# Mutating a minibinder against a bacterial polymerase beta nucleotidyltransferase domain-containing protein

Target sequence: MGINSVYDGGKEENYNMNIMPVSELIDKVEEICKANGVKRLDLFGSFATGTATDTSDIDFVVYGCEDILELEEALEEIPTLRKIDIFDYENIHNEFLLEDIKKYGKQIY

Starting binder sequence: MDFAEVAELLERIERGEGSYRENARELMSLLRRAGEANRSFLAFLASGSDYEEKRRYAKTAQKAANFVEREAQ

Predicted structure:
């Protein structure tokens, strides 16, 4: 049983997959979005309003994305257990979401 | 309208459970009826209920709508 992994006896930082800092996660999302031709990236939701918990999804809006499914597949390569929600701005029709993004969204690039 | 029931239906659709076409028709029917009852629904949203819960439902609904649009093409 992996009891030794609970007590810090090793120097390997293998637990990064399960405890990746949010700032690092955002950086990785930005890199992948740029590589996929996304023209603009916003953070929104609880991480933008400062109400996120350890179990919160992290929400992004992408602008000028040609293939949202391909982008979602690329984002799955990030070694995190946190759910990443990506919304294609051109396909958002929900008035609550549009207002939330406008009021509280934070432009990453 | 029971928002927890709507969310549960949307999660089944997202996981690909059940009949995709029947689930999509049911969701579209719910959304059309909600549009006709929008004034009551907007009053609910304005009542000061949990903003985070409202966002959660709105995100789920938007994902389901996008899924239905893709399946209809």
């Amino acid at each position: 049983m992996g009891i030794n992994s609970v007590y810090d006896g090793g120097k390997e930082e293998n637990y990064n997959m399960n405890i990746m800092p949010v700032s690092e996660l955002i950086d990785k999302v930005e890199e992948i979005c740029k590589a996929n031709g996304v023209k603009r990236l916003d953070l929104f939701g609880s991480f933008a309003t400062g109400t996120a918990t350890d179990t919160s999804d992290i929400d992004f809006v992408v602008y000028g994305c040609e293939d949202i499914l391909e982008l979602e597949e690329a984002l799955e390569e990030i070694p995190t257990l946190r759910k990443i929600d990506i919304f294609d701005y051109e396909n958002i029709h929900n008035e609550f979401l549009l207002e939330d993004i406008k009021k509280y969204g934070k432009q990453i690039y | 309208m029971d928002f927890a029931e709507v969310a549960e239906l949307l999660e089944r659709i997202e996981r690909g459970e059940g009949s995709y076409r029947e689930n999509a028709r049911e969701l579209m029917s719910l959304l059309r009826r909600a549009g006709e009852a929008n004034r009551s629904f907007l009053a609910f949203l304005a009542s000061g209920s949990d903003y985070e819960e409202k966002r959660r439902y709105a995100k789920t609904a938007q994902k389901a709508a996008n899924f239905v649009e893709r399946e209809a093409q």

All structures and outcomes here are computed, with each effect inferred by comparing predicted interfaces, and none is measured.

## Variant 1: Gln62Leu

Gln62, on the binder's fourth helix, lies against the target's Phe87, Ile92 and Leu97 and hydrogen bonds to the backbone of Asn91, His93 and Asn94. With leucine there, computed binding goes down sharply, and no reliable complex emerges. Leucine could suit the hydrophobic neighbours, but it has no amide to offer that loop's backbone, which is probably the cost.

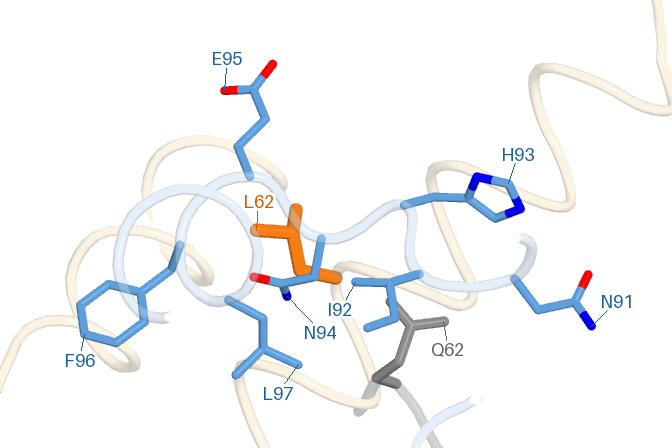
Gln62Leu beside target residues Asn91 to Leu97, with the old side chain gray, the new one orange and the target blue. Here and below, any dashes link polar atoms that lie close in one sampled model; the text follows the consensus of the predictions, so the two can differ.

## Variant 2: Ala58Leu and Lys59Trp

On the same helix, Ala58 rests on the target's Phe96 and Leu97, while Lys59 touches Phe87 and forms salt bridges with Asp57, Asp59 and Asp85. Computed binding goes down, and the binder's placement becomes uncertain. Crowding at 58 and loss of the charge facing the aspartates are both plausible causes.

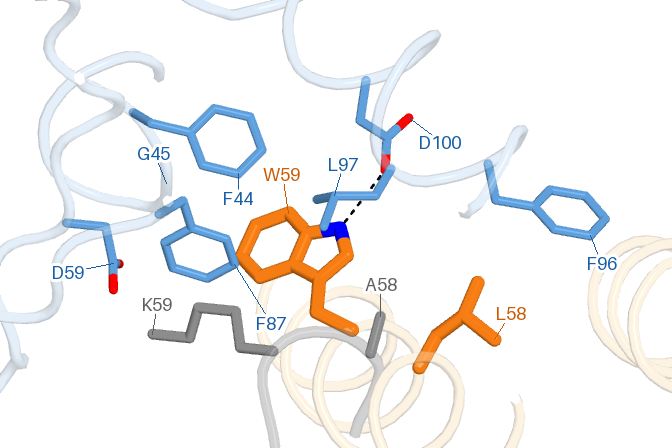
Ala58Leu and Lys59Trp with the target's Asp59, Phe87, Phe96 and Leu97.

## Variant 3: Ile13Leu

Ile13, in the binder's first helix, has no lasting contact with the target. Swapping it for leucine makes computed binding go up, so this becomes the best design so far. Leu13 stays off the interface too, but on the third helix Asn38 now touches and hydrogen bonds to the target's Glu95, and Phe41 meets Asn94. The effect looks indirect, perhaps a small adjustment in how the helices sit.

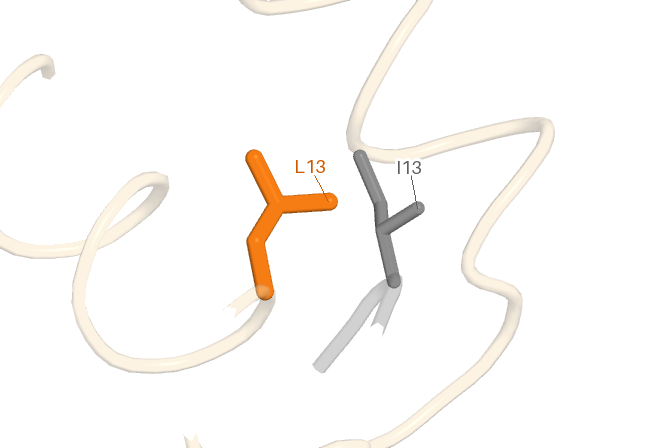
Ile13Leu, with no target residue near enough to show.

## Variant 4: Lys54Trp and Arg70Phe

Both positions are on the fourth helix, where Lys54 leans on the target's Phe96 and Arg70 only grazes Ile68 and Leu69. The pair sends computed binding down steeply, leaving no dependable pose. Aromatic rings can suit such hydrophobic partners, but these may fit poorly, and the binder also loses positive charge against an acidic target.

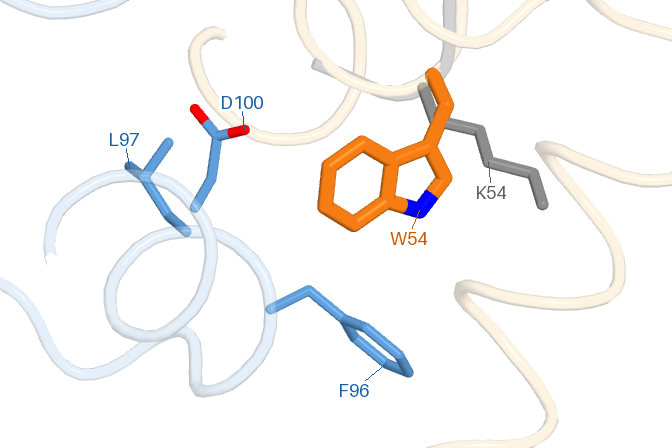
Lys54Trp near the target's Phe96, Leu97 and Asp100.

## Variant 5: Glu52Asp and Lys59Glu

The binder's Glu52 hydrogen bonds to the target's Thr51, and Lys59 pairs with Asp59 and Asp85. Computed binding goes a long way down, and the complex is no longer well defined. A carboxylate aimed into an aspartate cluster is the obvious suspect, although the shorter Asp52 might also fall short of Thr51.

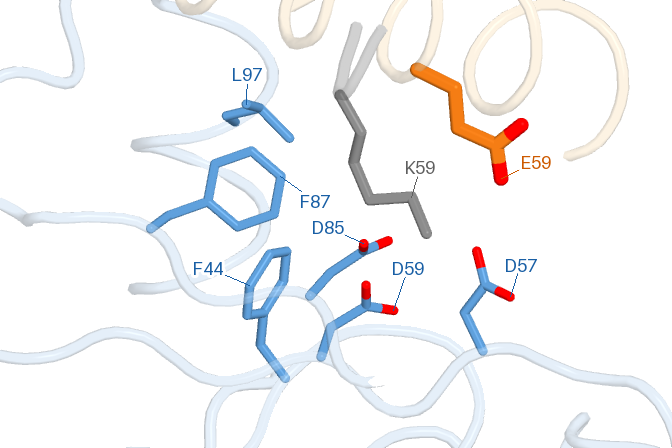
Lys59Glu with the target's Asp57, Asp59, Asp85 and Phe87.

## Variant 6: Ala58Leu

Here Ala58 changes alone. Its methyl group sits on the target's Phe96 and Leu97, and it has a backbone hydrogen bond with Asn94. Computed binding goes down heavily, with no convincing docked arrangement. The helix probably approaches too closely here to accommodate leucine, however hydrophobic the surroundings.

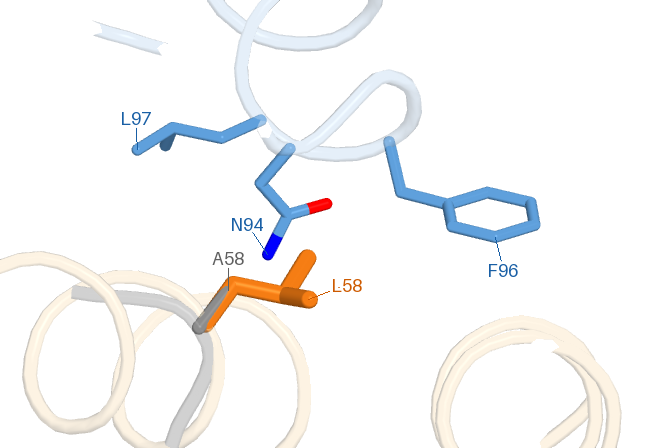
Ala58Leu among the target's Asn94, Phe96 and Leu97.

## Variant 7: Leu42Lys and Ala58His

Leu42, on the binder's third helix, rests against the target's Glu95, and Ala58 against Phe96 and Leu97. The result is a large drop in computed binding and an unresolved pose. Lysine might have paired with Glu95, but histidine, like leucine, is likely too big for position 58. The share due to Lys42 is unknown.

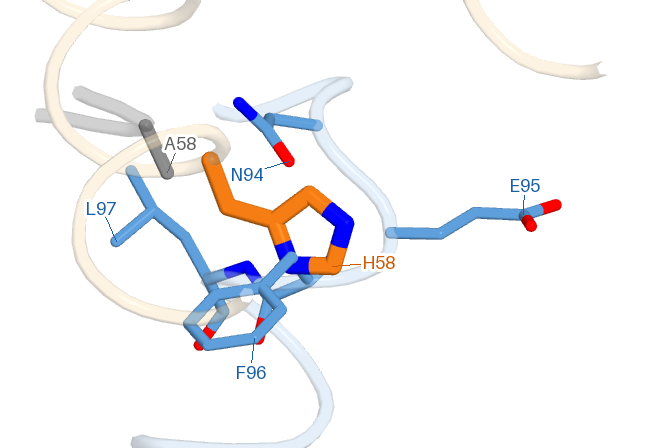
Ala58His next to target residues Asn94 to Leu97.

## Variant 8: Arg55Gln, Lys59Arg and Lys63Asp

The binder's Arg55 contacts the target's Gly45 and Phe96 and forms a salt bridge with Asp100. Lys59 pairs with Asp59 and Asp85, and Lys63 lies on Phe87, pairing with Asp85 close to the like-charged Lys83. Down goes computed binding, by a wide margin, and no trustworthy pose remains. Neutralizing 55 and reversing 63 presumably spoils the charge match along this helix, whatever Arg59 does.

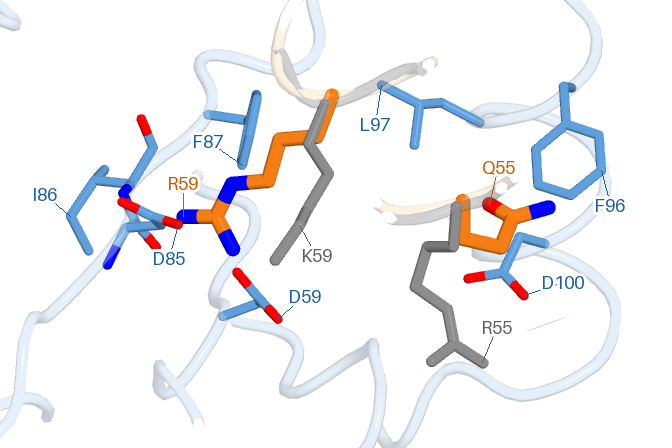
Arg55Gln and Lys59Arg with the target's Asp59, Asp85, Phe96 and Asp100.

## Variant 9: Ala61Tyr and Lys63Arg

Ala61, on the fourth helix, makes no regular contact with the target, while Lys63 sits by its Phe87, Asp85 and Lys83. Computed binding goes up substantially, and both mutations are carried forward. Tyr61 reaches Asn94, and Arg63 keeps Asp85 and Phe87 without the close approach to Lys83, although the binder's Asn38 lets go of Glu95. Added surface from the ring and reduced repulsion could each contribute.

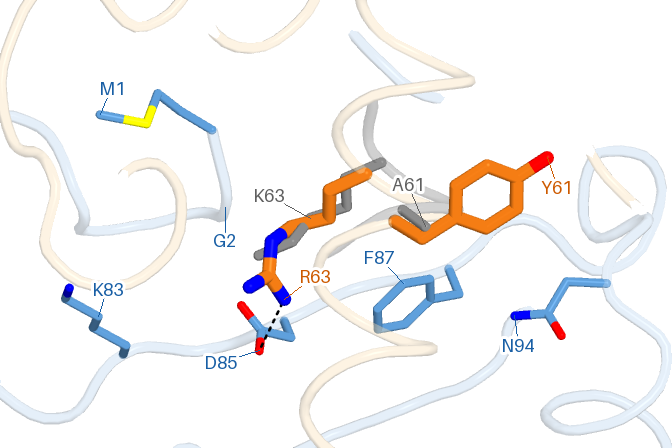
Ala61Tyr and Lys63Arg with the target's Lys83, Asp85, Phe87 and Asn94.

## Variant 10: Leu42Arg, Glu52Leu and Lys54Tyr

In the best design so far, Leu42 touches the target's Glu95, Glu52 just brushes Thr51, and Lys54 lies on Phe96. With all of them replaced, computed binding goes down markedly and the docking is uncertain. This echoes the earlier losses involving a positive charge at 42 or a ring at 54, but neither change has been isolated.

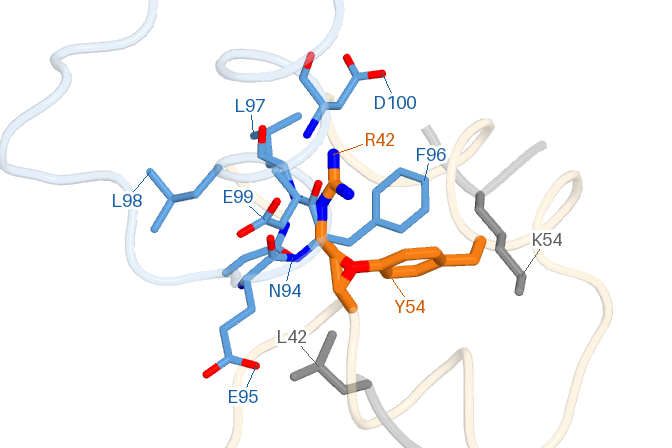
Leu42Arg and Lys54Tyr around target residues Asn94 to Asp100.

## Variant 11: Ser47Arg

Ser47 belongs to the binder's third helix and has no persistent partner on the target. Computed binding goes up, and the arginine is kept. It finds no steady partner either, so the contacts do not explain the gain. Long-range attraction to the acidic target is one possibility.

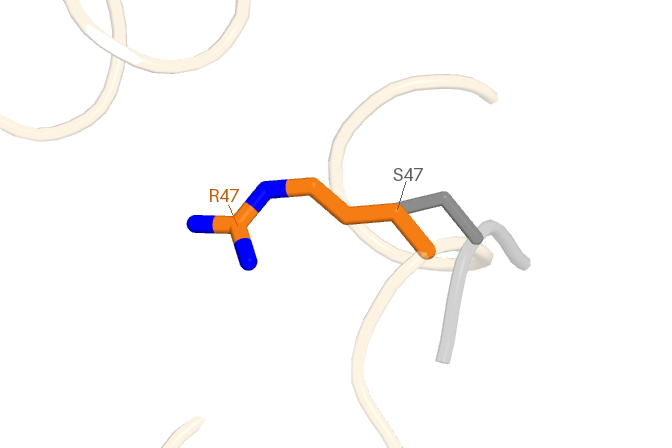
Ser47Arg, with no target residue within drawing range.

## Variant 12: Leu42Phe and Lys59Arg

The binder's Leu42 still meets the target's Glu95, and Lys59 now lies against Phe44 as well as Phe87 while pairing with Asp59 and Asp85. Computed binding goes far down, with no settled pose. Since arginine preserves the charge, shape may be the problem: either its broad guanidinium fits the lysine site badly or phenylalanine crowds position 42.

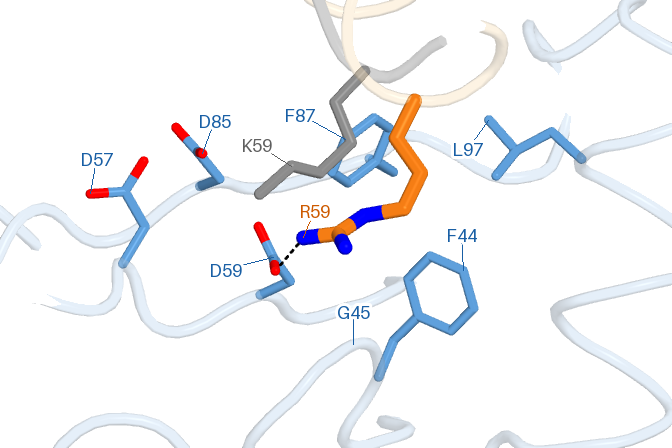
Lys59Arg with the target's Phe44, Asp57, Asp59, Asp85 and Phe87.

## Variant 13: Arg12Ala, Thr60Ile and Arg63Lys

Arg12, on the first helix, and Thr60, on the fourth, make no sustained target contact. Arg63 by now pairs with the target's Glu72, hydrogen bonds to the Ile86 backbone and lies on Phe87. This combination brings computed binding down considerably. Ala12 and Ile60 stay clear of the target, while Lys63 keeps Phe87 but trades Glu72 and Ile86 for Asp85, near Lys83. That shift may matter, as may indirect effects of the other mutations.

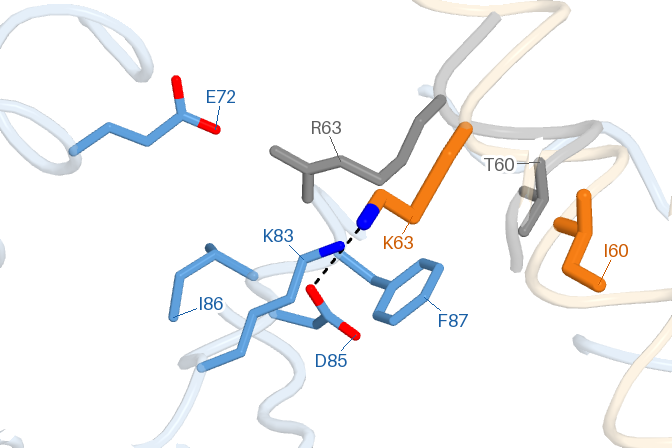
Thr60Ile and Arg63Lys with the target's Glu72, Lys83, Asp85, Ile86 and Phe87.

## Variant 14: Asn38Asp, Asn66Asp and Val68Ile

The binder's Asn38 now rests on the target's His93. On the fourth helix, Asn66 skims Asn91 and Val68 has no steady partner. Computed binding goes down strongly, and the binder cannot be placed reliably. Extra negative charge facing an acidic protein could be responsible, but these light contacts do not point to any one mutation.

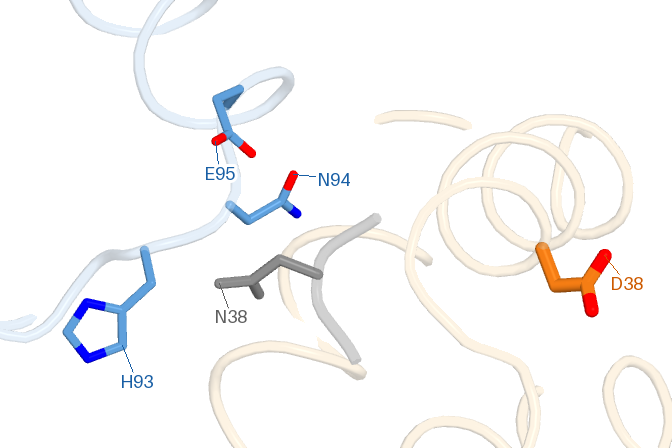
Asn38Asp beside the target's His93, Asn94 and Glu95.

## Variant 15: Arg55Phe, Lys59Leu and Asn66Tyr

Arg55 contacts the target's Gly45 and pairs with Asp100, Lys59 pairs with Asp59 and Asp85, and Asn66 hardly reaches Asn91. The change takes computed binding down severely and leaves the pose undetermined. Hydrophobic side chains at 55 and 59 cannot form those salt bridges and would likely cover the carboxylates without compensating them.

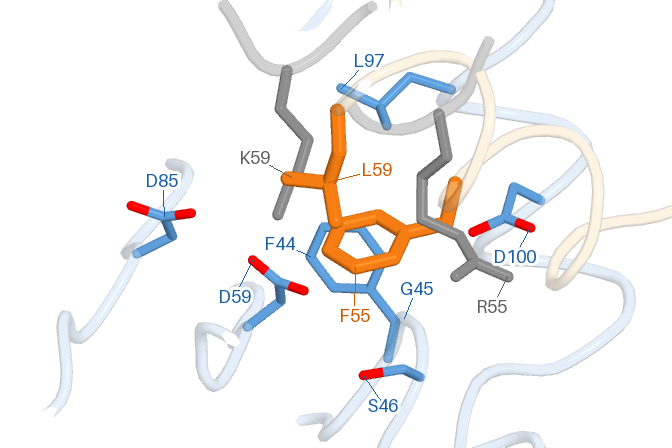
Arg55Phe and Lys59Leu with the target's Gly45, Asp59, Asp85 and Asp100.

## Variant 16: Gly48Ile

Gly48 sits in the loop between the binder's third and fourth helices, without a stable target contact. Computed binding stays about level, so the best design so far is unchanged. Isoleucine does not engage the target either, and the loop appears to tolerate it.

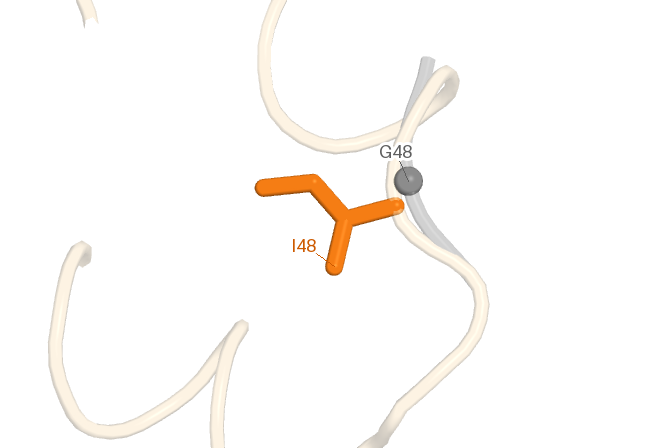
Gly48Ile, with no target residue close enough to appear.

## Variant 17: Asn38Asp, Gly48Ile and Arg63Lys

Asn38 lies on the target's His93, Gly48 has no partner, and Arg63 engages Glu72, the Ile86 backbone and Phe87. Together these mutations make computed binding go up, and all are kept.

Asp38 stays on His93 and adds a hydrogen bond to it. The binder's Gln62 and Glu69 also gain hydrogen bonds to that histidine, while Ala58 loses touch with Leu97. Ile48 remains off the interface, and this time Lys63 keeps the arginine's partners. The network around His93 is the likeliest source of the gain, though no variant isolates it. Asp38 and Lys63 each appeared in an earlier losing combination, so their effects probably depend on the accompanying mutations.

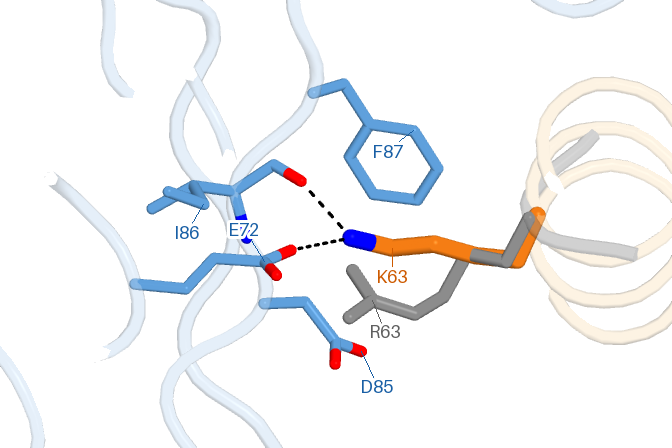
Arg63Lys with the target's Glu72, Asp85, Ile86 and Phe87.

## The best design overall

Variant 17 is the best design, with a confidently predicted interface and computed binding far above that of the start. It carries Ile13Leu, Asn38Asp, Ser47Arg, Gly48Ile and Ala61Tyr, and position 63 has returned to lysine.

Final binder sequence: MDFAEVAELLERLERGEGSYRENARELMSLLRRAGEADRSFLAFLARISDYEEKRRYAKTYQKAANFVEREAQ

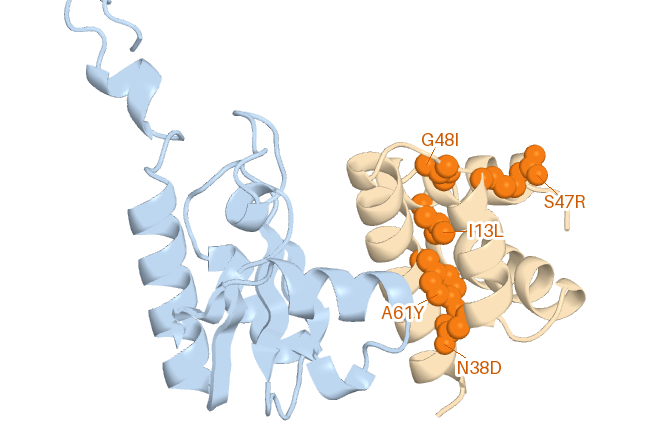
The whole final complex, with the target pale blue, the binder pale orange and side chains that differ from the start as orange spheres.

## What this target wants from a binder

The predictions favor a fourth helix that presents positive charge to the target's acidic residues: Arg55 for Asp100, Lys59 for Asp57, Asp59 and Asp85, and lysine or arginine at 63 for Glu72 or Asp85. Every variant replacing Lys59 lowers computed binding, even with arginine, though each also carries other mutations.

Single mutations give the firmest evidence, favoring a small residue at 58 against the target's Phe96 and glutamine at 62 to hydrogen bond with the backbone of the Asn91 to Asn94 loop. The binder's Leu45, Tyr51 and Lys54 also cover Phe96, with Tyr51 reaching Asp100 and Tyr104.

At the edge, the modelled interface suits rings at 41 and 61 against the target's Asn94, leucine at 42 against Glu95, and carboxylates at 38 and 69 around His93. Positions away from the target matter too, as Leu13 and Arg47 show. The predictions argue against bulk at 58, a purely hydrophobic residue at 62 and, less directly, rings at 54 or the loss of positive charge at 55, 59 and 63.